Researcher: A tyrosine in a loop of the target meets the binder's helix through both packing and hydrogen bonds. It belongs to dTDP-4-dehydrorhamnose reductase from Bacteroidota, possibly a single domain of it, and the binder is a 72-residue miniprotein.

The target sequence is MFMVNQSYKGEKEILSNLDKYFIFRTSWLYSEYGNNFMKTMLRLAETRNKISIVSDQIGTPTYAKDLAEVILQVILERNNFYGIYHYSNEGVASWYDFAKAIFELENLEVKTTPPIKSEAYTTLAKRPVFSVFDKMKIKKSFSIEIPFWRDSLKVAVANIKL

The starting binder is MTRRFILNLPIESSPGRRADIVVDVDGDDTTVTVQLIDENGDDGPLNVPRAEIAEILDDVHRLLMATPEDVQ

This is the structural model for those sequences.
């Protein structure tokens, strides 16, 4: 739902000027803008007091404003470290953890339960549901510090009300 | 569907020269490509007034989250 399986498929023309490109791969992107998991959870909470959320898919929520700040820094510094980078916030979370943190920050009393049996069906493909990025390259290349996902979520939730 | 944002910014060390920066976000919102276009290969920093930094940041942030209906 919020995961992309094939980030590099299809766009060979991007590579025609390889020494002048930065490519940022991200996942679990959310914001106060647009449609995304945070907005979906808040919308569902308006009419539901129980929501079942997968707890066996592990990744890192990524606040889009934090990625935008990195992109801006790359534009302004114009260093020559062209290439492909992976970006997310720091930490690890299931979708369940992400939803629970959203509800806690908004003081919403929504009972969240992980699905018990859907896990068995989804794991028949023998895939570990662990999509946490290795972010060492982007940190070293641009000397950035990456916020912990819960800290960024506090900012995102606060920005909804503005 | 790819969404695009283009900046044209002056180069700090070379007054009168400008660079184009093209930011593309793929339709799945998982890949962002930033291309720097400078015909002279000038790698110097860009000159952006402090007052414009917040606006540019917000524009990029909105681009990352825009849907196809939000882009003209």
């Amino acid at each position: 739902m919020f995961m992309v399986n094939q980030s590099y498929k299809g766009e060979k023309e991007i590579l025609s000027n390889l020494d002048k490109y930065f490519i940022f791969r991200t996942s679990w992107l959310y914001s106060e803008y647009g449609n995304n998991f945070m907005k979906t959870m808040l919308r569902l909470a308006e009419t539901r007091n129980k929501i079942s959320i997968v707890s066996d898919q592990i990744g890192t929520p990524t606040y889009a404003k934090d990625l935008a700040e990195v992109i801006l820094q790359v534009i302004l510094e114009r260093n020559n470290f062209y290439g492909i980078y992976h970006y997310s916030n720091e930490g690890v979370a299931s979708w369940y953890d992400f939803a629970k943190a959203i509800f806690e920050l908004e003081n919403l009393e929504v009972k969240t339960t992980p699905p018990i049996k859907s896990e068995a069906y989804t794991t028949l493909a023998k895939r570990p549901v662990f999509s946490v990025f290795d972010k060492m390259k982007i940190k070293k290349s641009f000397s950035i510090e990456i916020p912990f996902w819960r800290d960024s979520l506090k900012v995102a939730v606060a920005n909804i009300k503005l | 569907m790819t969404r695009r944002f283009i900046l044209n910014l002056p180069i700090e060390s070379s007054p009168g020269r400008r660079a184009d920066i093209v930011v593309d976000v793929d339709g799945d919102d998982t890949t962002v490509t930033v291309q720097l276009i400078d015909e002279n290969g000038d790698d110097g920093p860009l000159n952006v007034p402090r007052a414009e930094i917040a606006e540019i940041l917000d524009d990029v942030h909105r681009l990352l989250m825009a849907t196809p209906e939000d882009v003209q």

How do they fit together?

Modeller: That tyrosine is the target's Tyr33. The binder's helix also lies along the target helix running through Ala64, Ala68 and Ile71, while its third strand pairs with the target strand around Phe22 and Phe24. All structures and binding effects here are computed, not measured. Each round mutates the parent sequence, meaning the best binder so far.

Researcher: Rate isoleucine in place of the binder's Leu46: does it help, hurt or do nothing?

Modeller: It hurts predicted binding badly. Leu46, in a loop, packs against the target's Ile75 and Arg78. Isoleucine keeps Arg78 and adds a backbone hydrogen bond to the target's Leu76, but loses Ile75, and binder Asp43 loses its salt bridge to target Lys20. Branching nearer the backbone may reshape the loop.

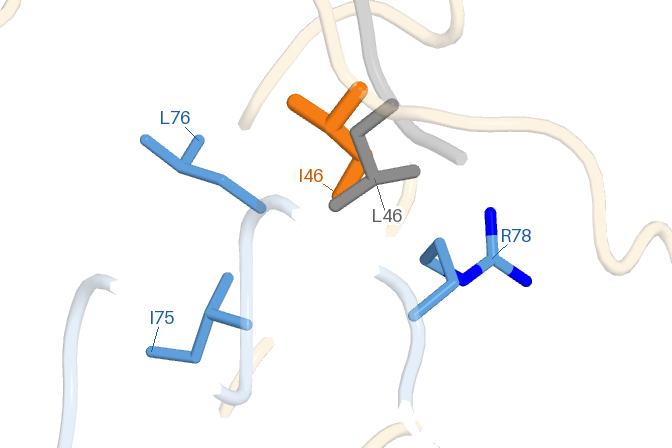
Isoleucine in place of Leu46 near target Ile75, Leu76 and Arg78, with the old side chain gray, the new one orange and target residues blue. Each close-up shows one of several predicted models, with close polar atoms joined by dashes; the text follows the consensus of the predictions, so the two can differ.

Researcher: Should tyrosine in place of His61 count as a gain in binding?

Modeller: No, the predicted loss is large. This helix histidine hydrogen-bonds to the target's Ser31 amid Tyr33, Tyr63, Ala64 and Lys65. Tyrosine bonds to target Glu32 instead and loses Tyr63, while the binder's Asp58 and Met65 lose their hold on Tyr33. The longer side chain probably disturbs a close fit.

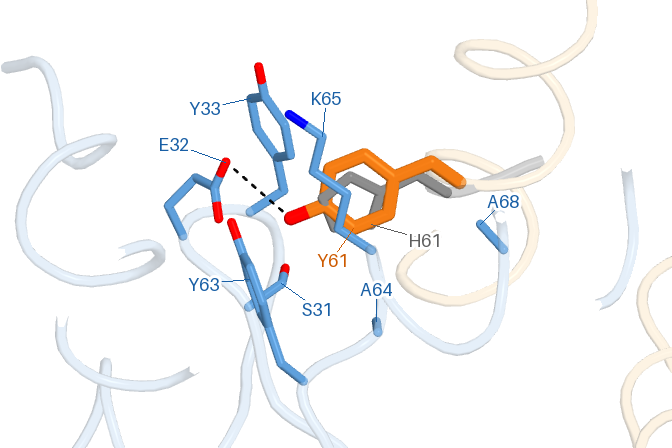
Tyrosine in place of His61, with target Ser31, Glu32, Tyr33 and Tyr63.

Researcher: Would you keep or drop leucine in place of Met65?

Modeller: Drop it; predicted binding suffers greatly. From the binder's helix, Met65 reaches the target's Leu29, Tyr30, Ser31, Tyr33, Asn36 and Ala64. With leucine, no binding arrangement can be placed reliably. I infer that this pocket suits a long, flexible, unbranched chain.

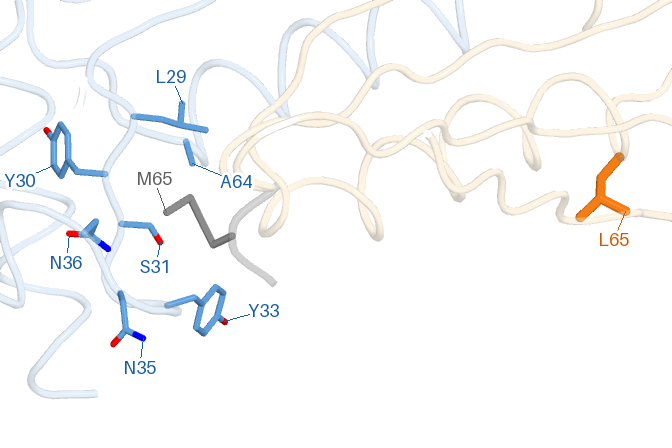
Leucine in place of Met65, laid onto the parent's pose beside target Leu29, Tyr30, Tyr33 and Asn36.

Researcher: How do you rate glutamate in place of Asp20?

Modeller: It helps in the prediction and enters the parent sequence. Neither residue, on the second strand, touches the target steadily, so the effect seems indirect. The pose shifts: binder Thr31 gains a hydrogen bond to target Arg25, and binder Thr33 packs on target Ile23. However, bonds to the target's Lys20 go, and binder Arg17 approaches the like-charged target Arg78.

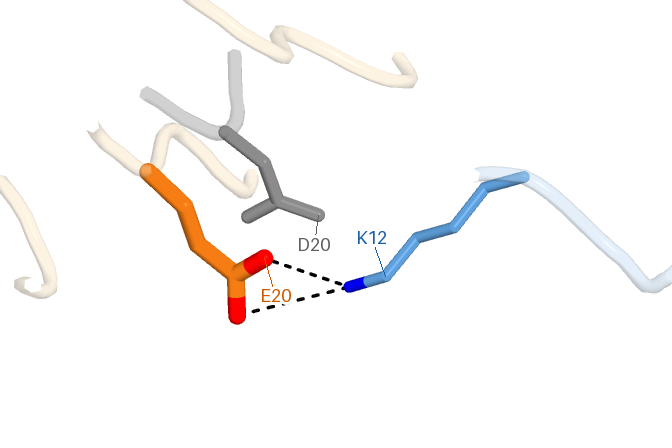
Glutamate in place of Asp20, with target Lys12.

Researcher: Is glutamine in place of Leu64 a gain-of-binding variant?

Modeller: No, it is predicted to lose heavily. The binder's Leu64 sits on its helix against the target's Ala64, Leu67, Ala68 and Ile71. Glutamine leaves the pose uncertain, plausibly because that hydrophobic patch offers its amide no hydrogen-bond partner.

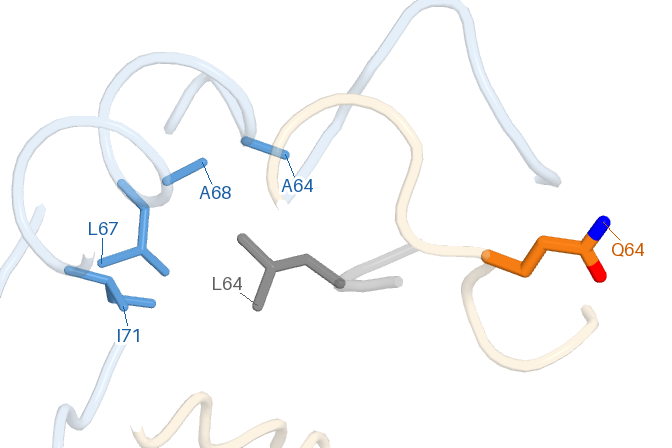
Glutamine in place of Leu64, laid onto the parent's pose against target Ala64, Leu67, Ala68 and Ile71.

Researcher: Keep or drop phenylalanine in place of His61?

Modeller: Drop it; modelled binding falls sharply, and no dependable pose emerges. Phenylalanine cannot make histidine's hydrogen bond to target Ser31. Tyrosine also loses that bond, so both results suggest a need for a compact ring with a well-placed polar atom.

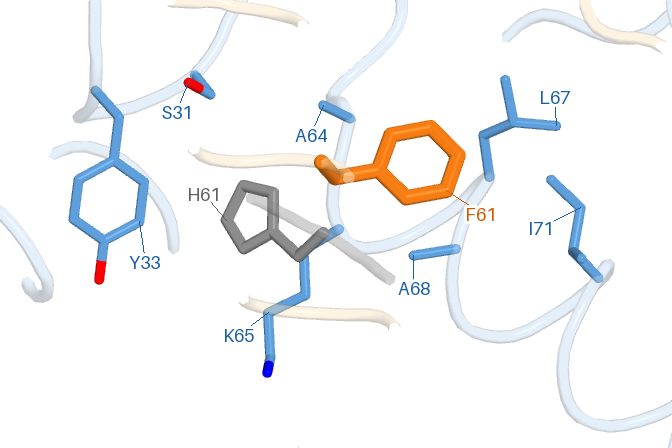
Phenylalanine in place of His61, with target Ser31, Tyr33, Ala64 and Lys65.

Researcher: Does valine in place of Thr33 help, hurt or make no difference?

Modeller: It helps predicted binding, so it carries forward. This third-strand threonine packs on the target's Tyr21 and Ile23; valine keeps both and adds Ile14. Replacing a hydroxyl with a methyl likely suits that nonpolar surface. The pose also shifts, bringing binder Ala19 onto target Ile75 and binder Asp28 into backbone pairing with target Trp28, though the bond to target Arg25 goes.

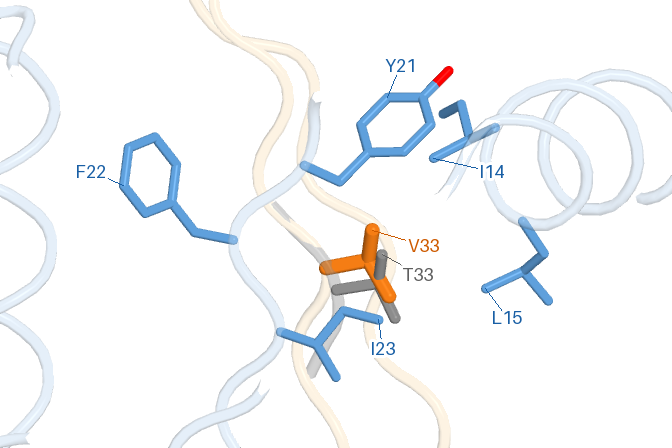
Valine in place of Thr33, with target Ile14, Tyr21 and Ile23.

Researcher: Does asparagine in place of Asp29 gain binding?

Modeller: No, the prediction is neutral, and the parent stands. At the start of the third strand, either residue only grazes the target's Thr26 and Ser27. The charge appears to matter little.

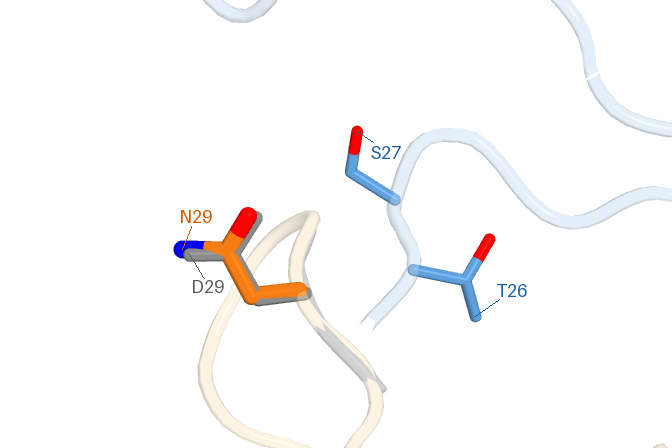
Asparagine in place of Asp29, with target Thr26 and Ser27.

Researcher: Would you keep glutamate in place of Asp43?

Modeller: Either way; predicted binding hardly shifts, so aspartate stays. Both loop residues merely brush the target's Arg78, and the extra length finds no firm partner. Binder Asp38 stops packing on that arginine at no evident cost.

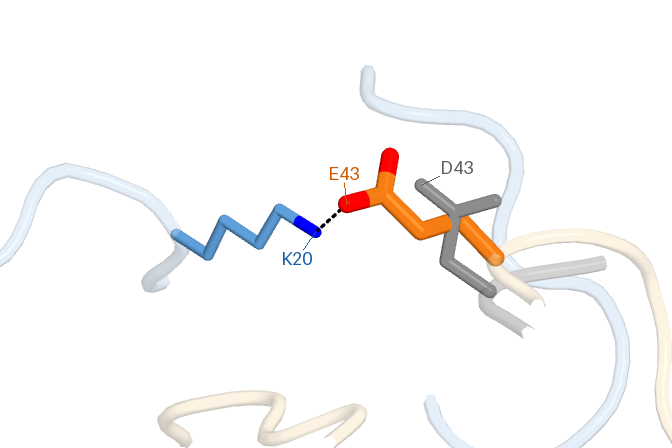
Glutamate in place of Asp43, with target Lys20.

Researcher: Rate glutamate in place of Ala19.

Modeller: It hurts greatly in the prediction. This second-strand alanine packs on the target's Ile75. Glutamate instead forms a salt bridge with target Arg78, but the pose shifts, and binder Arg18 and Asp28 lose their backbone bonds to target Arg78 and Trp28. The new charge pair apparently cannot repay the disturbed fit.

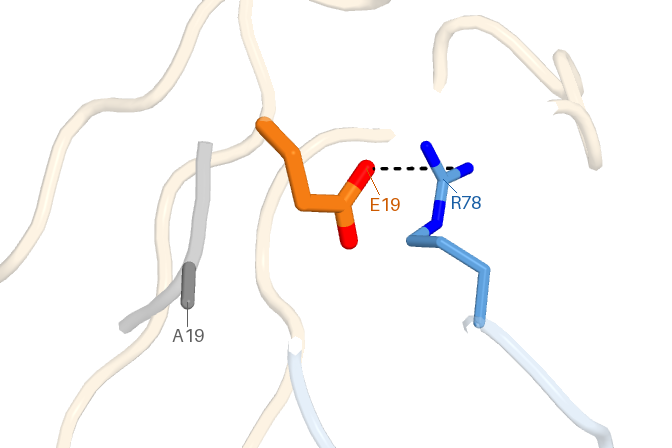
Glutamate in place of Ala19 beside target Arg78, with the old binder laid onto the new pose.

Researcher: Should phenylalanine in place of Val32 be considered a gain?

Modeller: No, computed binding is about level, so valine remains. Both pair through the third strand's backbone with the target's Phe24. The ring adds packing on target Thr26, Leu29 and Leu67, but binder Thr30 loses Thr26 and Leu29. It looks like one residue taking over a neighbour's job.

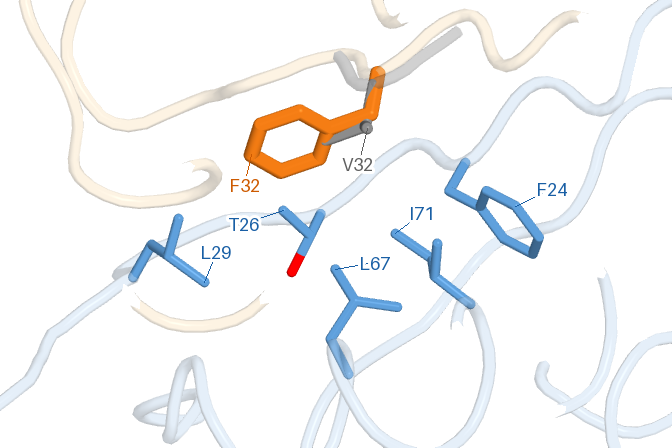
Phenylalanine in place of Val32, with target Phe24, Thr26, Leu29 and Leu67.

Researcher: Keep or drop arginine in place of Phe5, leucine in place of Pro10 and leucine in place of Asp58, taken together?

Modeller: Either way; predicted binding holds steady, and the parent is unchanged. Phe5, on the first strand, and Pro10, in a loop, lose contacts with the target's Gln6 and Phe2 respectively. On the helix, Leu58 packs on target Tyr33 where aspartate hydrogen-bonds, and binder Arg62 loses its bond to that tyrosine. Individual effects could be cancelling.

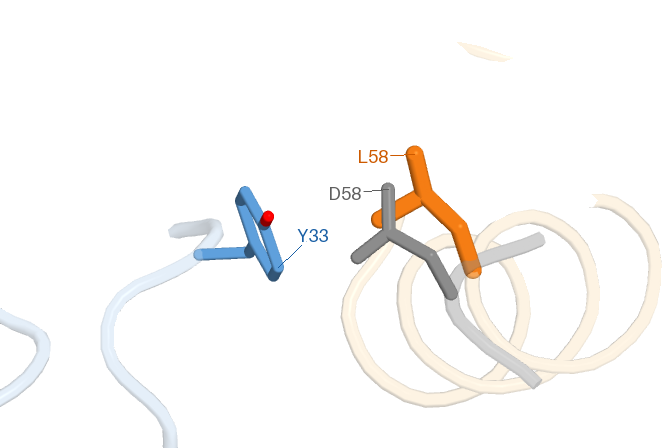
Leucine in place of Asp58, with target Tyr33.

Researcher: How do you rate isoleucine in place of Thr2, arginine in place of Glu12 and asparagine in place of Arg18, as a set?

Modeller: The set helps predicted binding, and all three join the parent sequence. Neither Ile2 nor Arg12, both in loops, contacts the target steadily. Asn18, on the second strand, retains the backbone bond to target Arg78, and binder Gln35 gains a hydrogen bond to target Asn17's backbone. Removing a positive charge near Arg78 might help, but no single mutation can be credited.

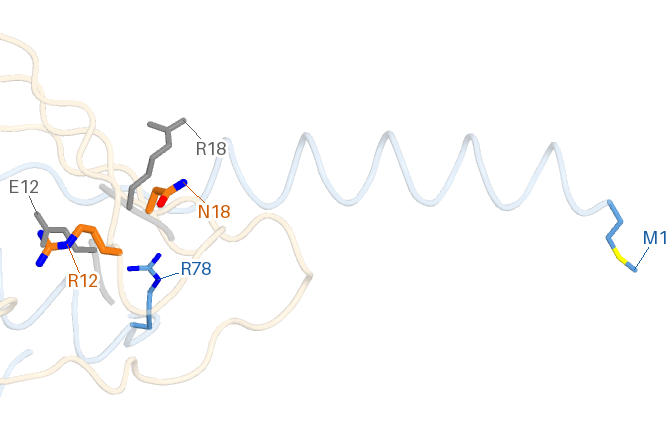
Asparagine in place of Arg18 and arginine in place of Glu12, with target Arg78 and Met1.

Researcher: Does glycine in place of Asp29 count as a gain?

Modeller: No, it brings a large predicted loss. In this parent, Asp29 hydrogen-bonds to the target's Ser27, whereas glycine only skims target Thr26 and Leu29. Farther off, binder Asn18 and Ala19 lose target Arg78 and Ile75. Since asparagine is tolerated with little contact, glycine's flexibility may be the trouble, loosening the start of the strand.

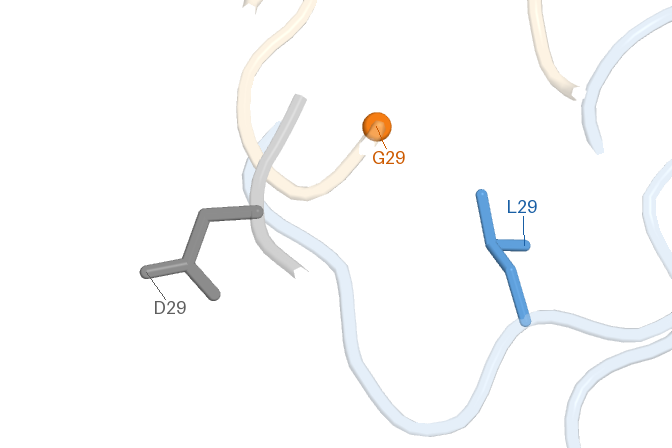
Glycine in place of Asp29 near target Leu29, with the old binder laid onto the new pose.

Researcher: Would you keep or drop leucine in place of Ile37?

Modeller: Either way; the prediction is essentially unchanged, so isoleucine stays. Ile37, on the third strand, makes a backbone hydrogen bond to the target's Arg78, which fades to a glancing contact with leucine. That bond seems dispensable.

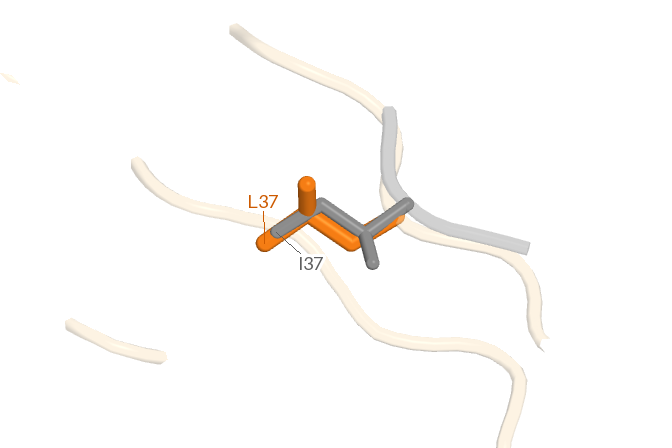
Leucine in place of Ile37, with no target residue close enough to be drawn.

Researcher: Phenylalanine in place of Val60: helpful, harmful or neutral?

Modeller: Harmful to predicted binding. Both helix residues pack on the target's Ala68 and Ile71, so the ring finds no new partner. Meanwhile binder Val34 moves from target Ile71 to Ile75, and binder Gln35 and Pro45 lose target Asn17 and Glu77. The bulk probably crowds its neighbours.

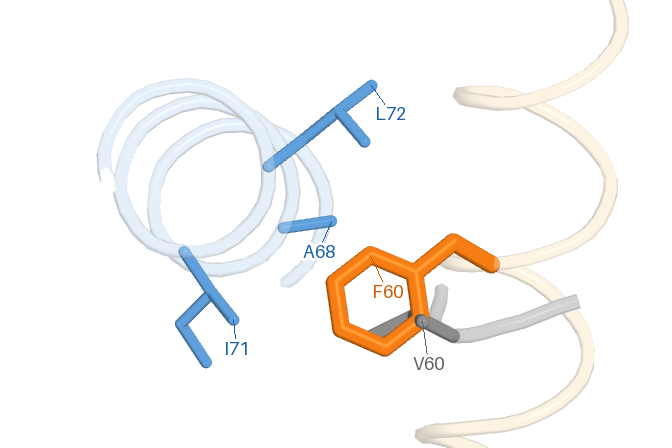
Phenylalanine in place of Val60, with target Ala68, Ile71 and Leu72.

Researcher: Is lysine in place of Val48 a gain-of-binding mutation?

Modeller: No, predicted binding weakens. This loop valine packs on the target's Leu76, while lysine makes no lasting contact. Binder Leu36 and Asp38 also lose their bonds to target Lys20. A charged chain is likely a poor cover for that leucine.

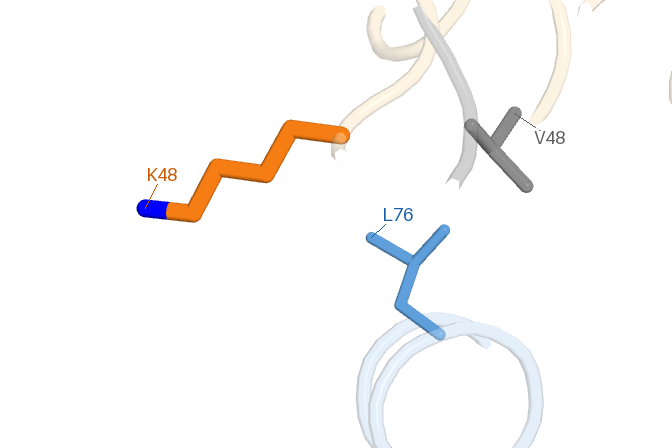
Lysine in place of Val48, with target Leu76.

Researcher: Keep or drop the combination of tyrosine in place of Ile11, tryptophan in place of Asp28 and tyrosine in place of Thr31?

Modeller: Drop it; modelled binding suffers. In the loops, Tyr11 loses a faint contact with target Ile75, while the binder's new Trp28 keeps aspartate's backbone bonds and its packing on target Trp95, and adds target Phe37. Tyr31, on the third strand, packs on target Arg25, but binder Ile53 loses target Leu76. These contacts do not clearly explain the decline or single out a mutation.

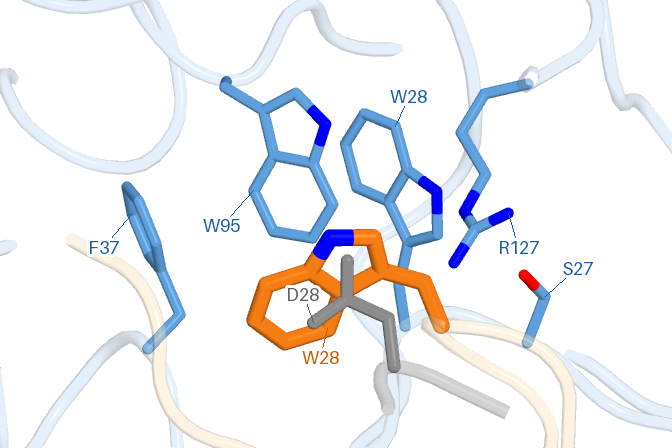
Tryptophan in place of Asp28, with target Ser27, Trp28, Phe37 and Trp95.

Researcher: Rate tyrosine in place of Pro45.

Modeller: It hurts predicted binding severely. The loop proline packs on the target's Glu77; tyrosine has no stable contact, and the binder adopts a different pose. Proline's rigidity may hold this loop in shape.

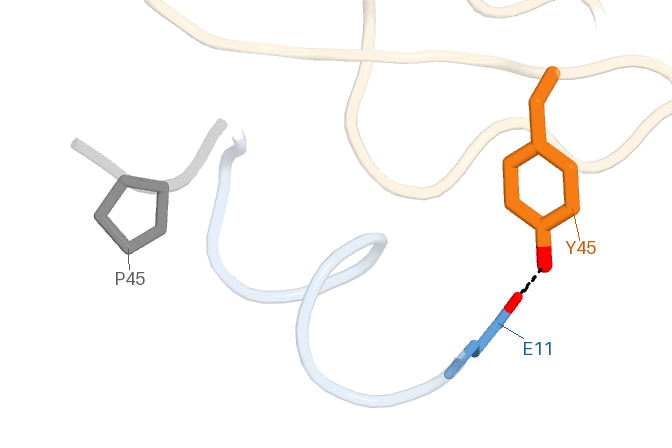
Tyrosine in place of Pro45 with target Glu11, the old binder laid onto the new pose.

Researcher: Which design comes out best overall?

Modeller: The one carrying Ile2, Arg12, Asn18, Glu20 and Val33. Its predicted binding is far better than the starting binder's, and its interface is modelled with confidence.

Its sequence is MIRRFILNLPIRSSPGRNAEIVVDVDGDDTTVVVQLIDENGDDGPLNVPRAEIAEILDDVHRLLMATPEDVQ

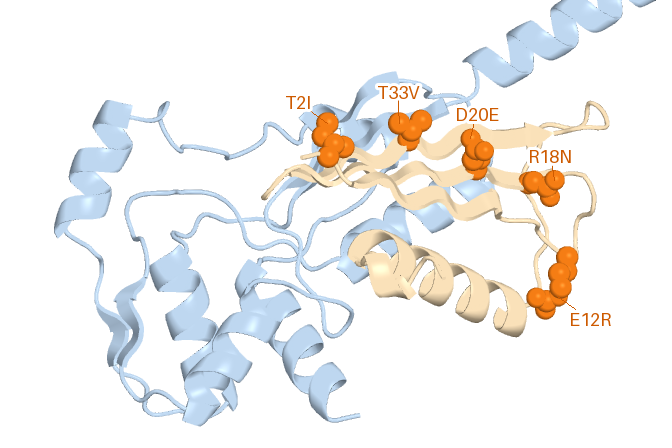
The final complex, with the target pale blue, the binder pale orange and side chains that differ from the start as orange spheres.

Researcher: What does this target want from a binder?

Modeller: The predictions favor a paired strand alongside a closely fitted helix. The binder's Thr30, Val32, Val34 and Leu36 pair by their backbones with the target's Thr26, Phe24, Phe22 and Lys20, and a nonpolar residue at binder position 33 suits target Ile23. On the binder's helix, they favor a small hydrophobic residue at 60, histidine at 61 to bond with target Ser31, leucine at 64 on the hydrophobic patch, and flexible methionine at 65 beside target Tyr33. Around the target's Ile75, Leu76 and Glu77, they favor the binder's Ala19, Pro45, Leu46 and Val48.

They disfavor bigger side chains at binder positions 60 and 61, polar or charged ones at 19, 48 and 64, and glycine at 29. Extra packing or a new salt bridge brings no predicted gain here when it displaces contacts the binder already has.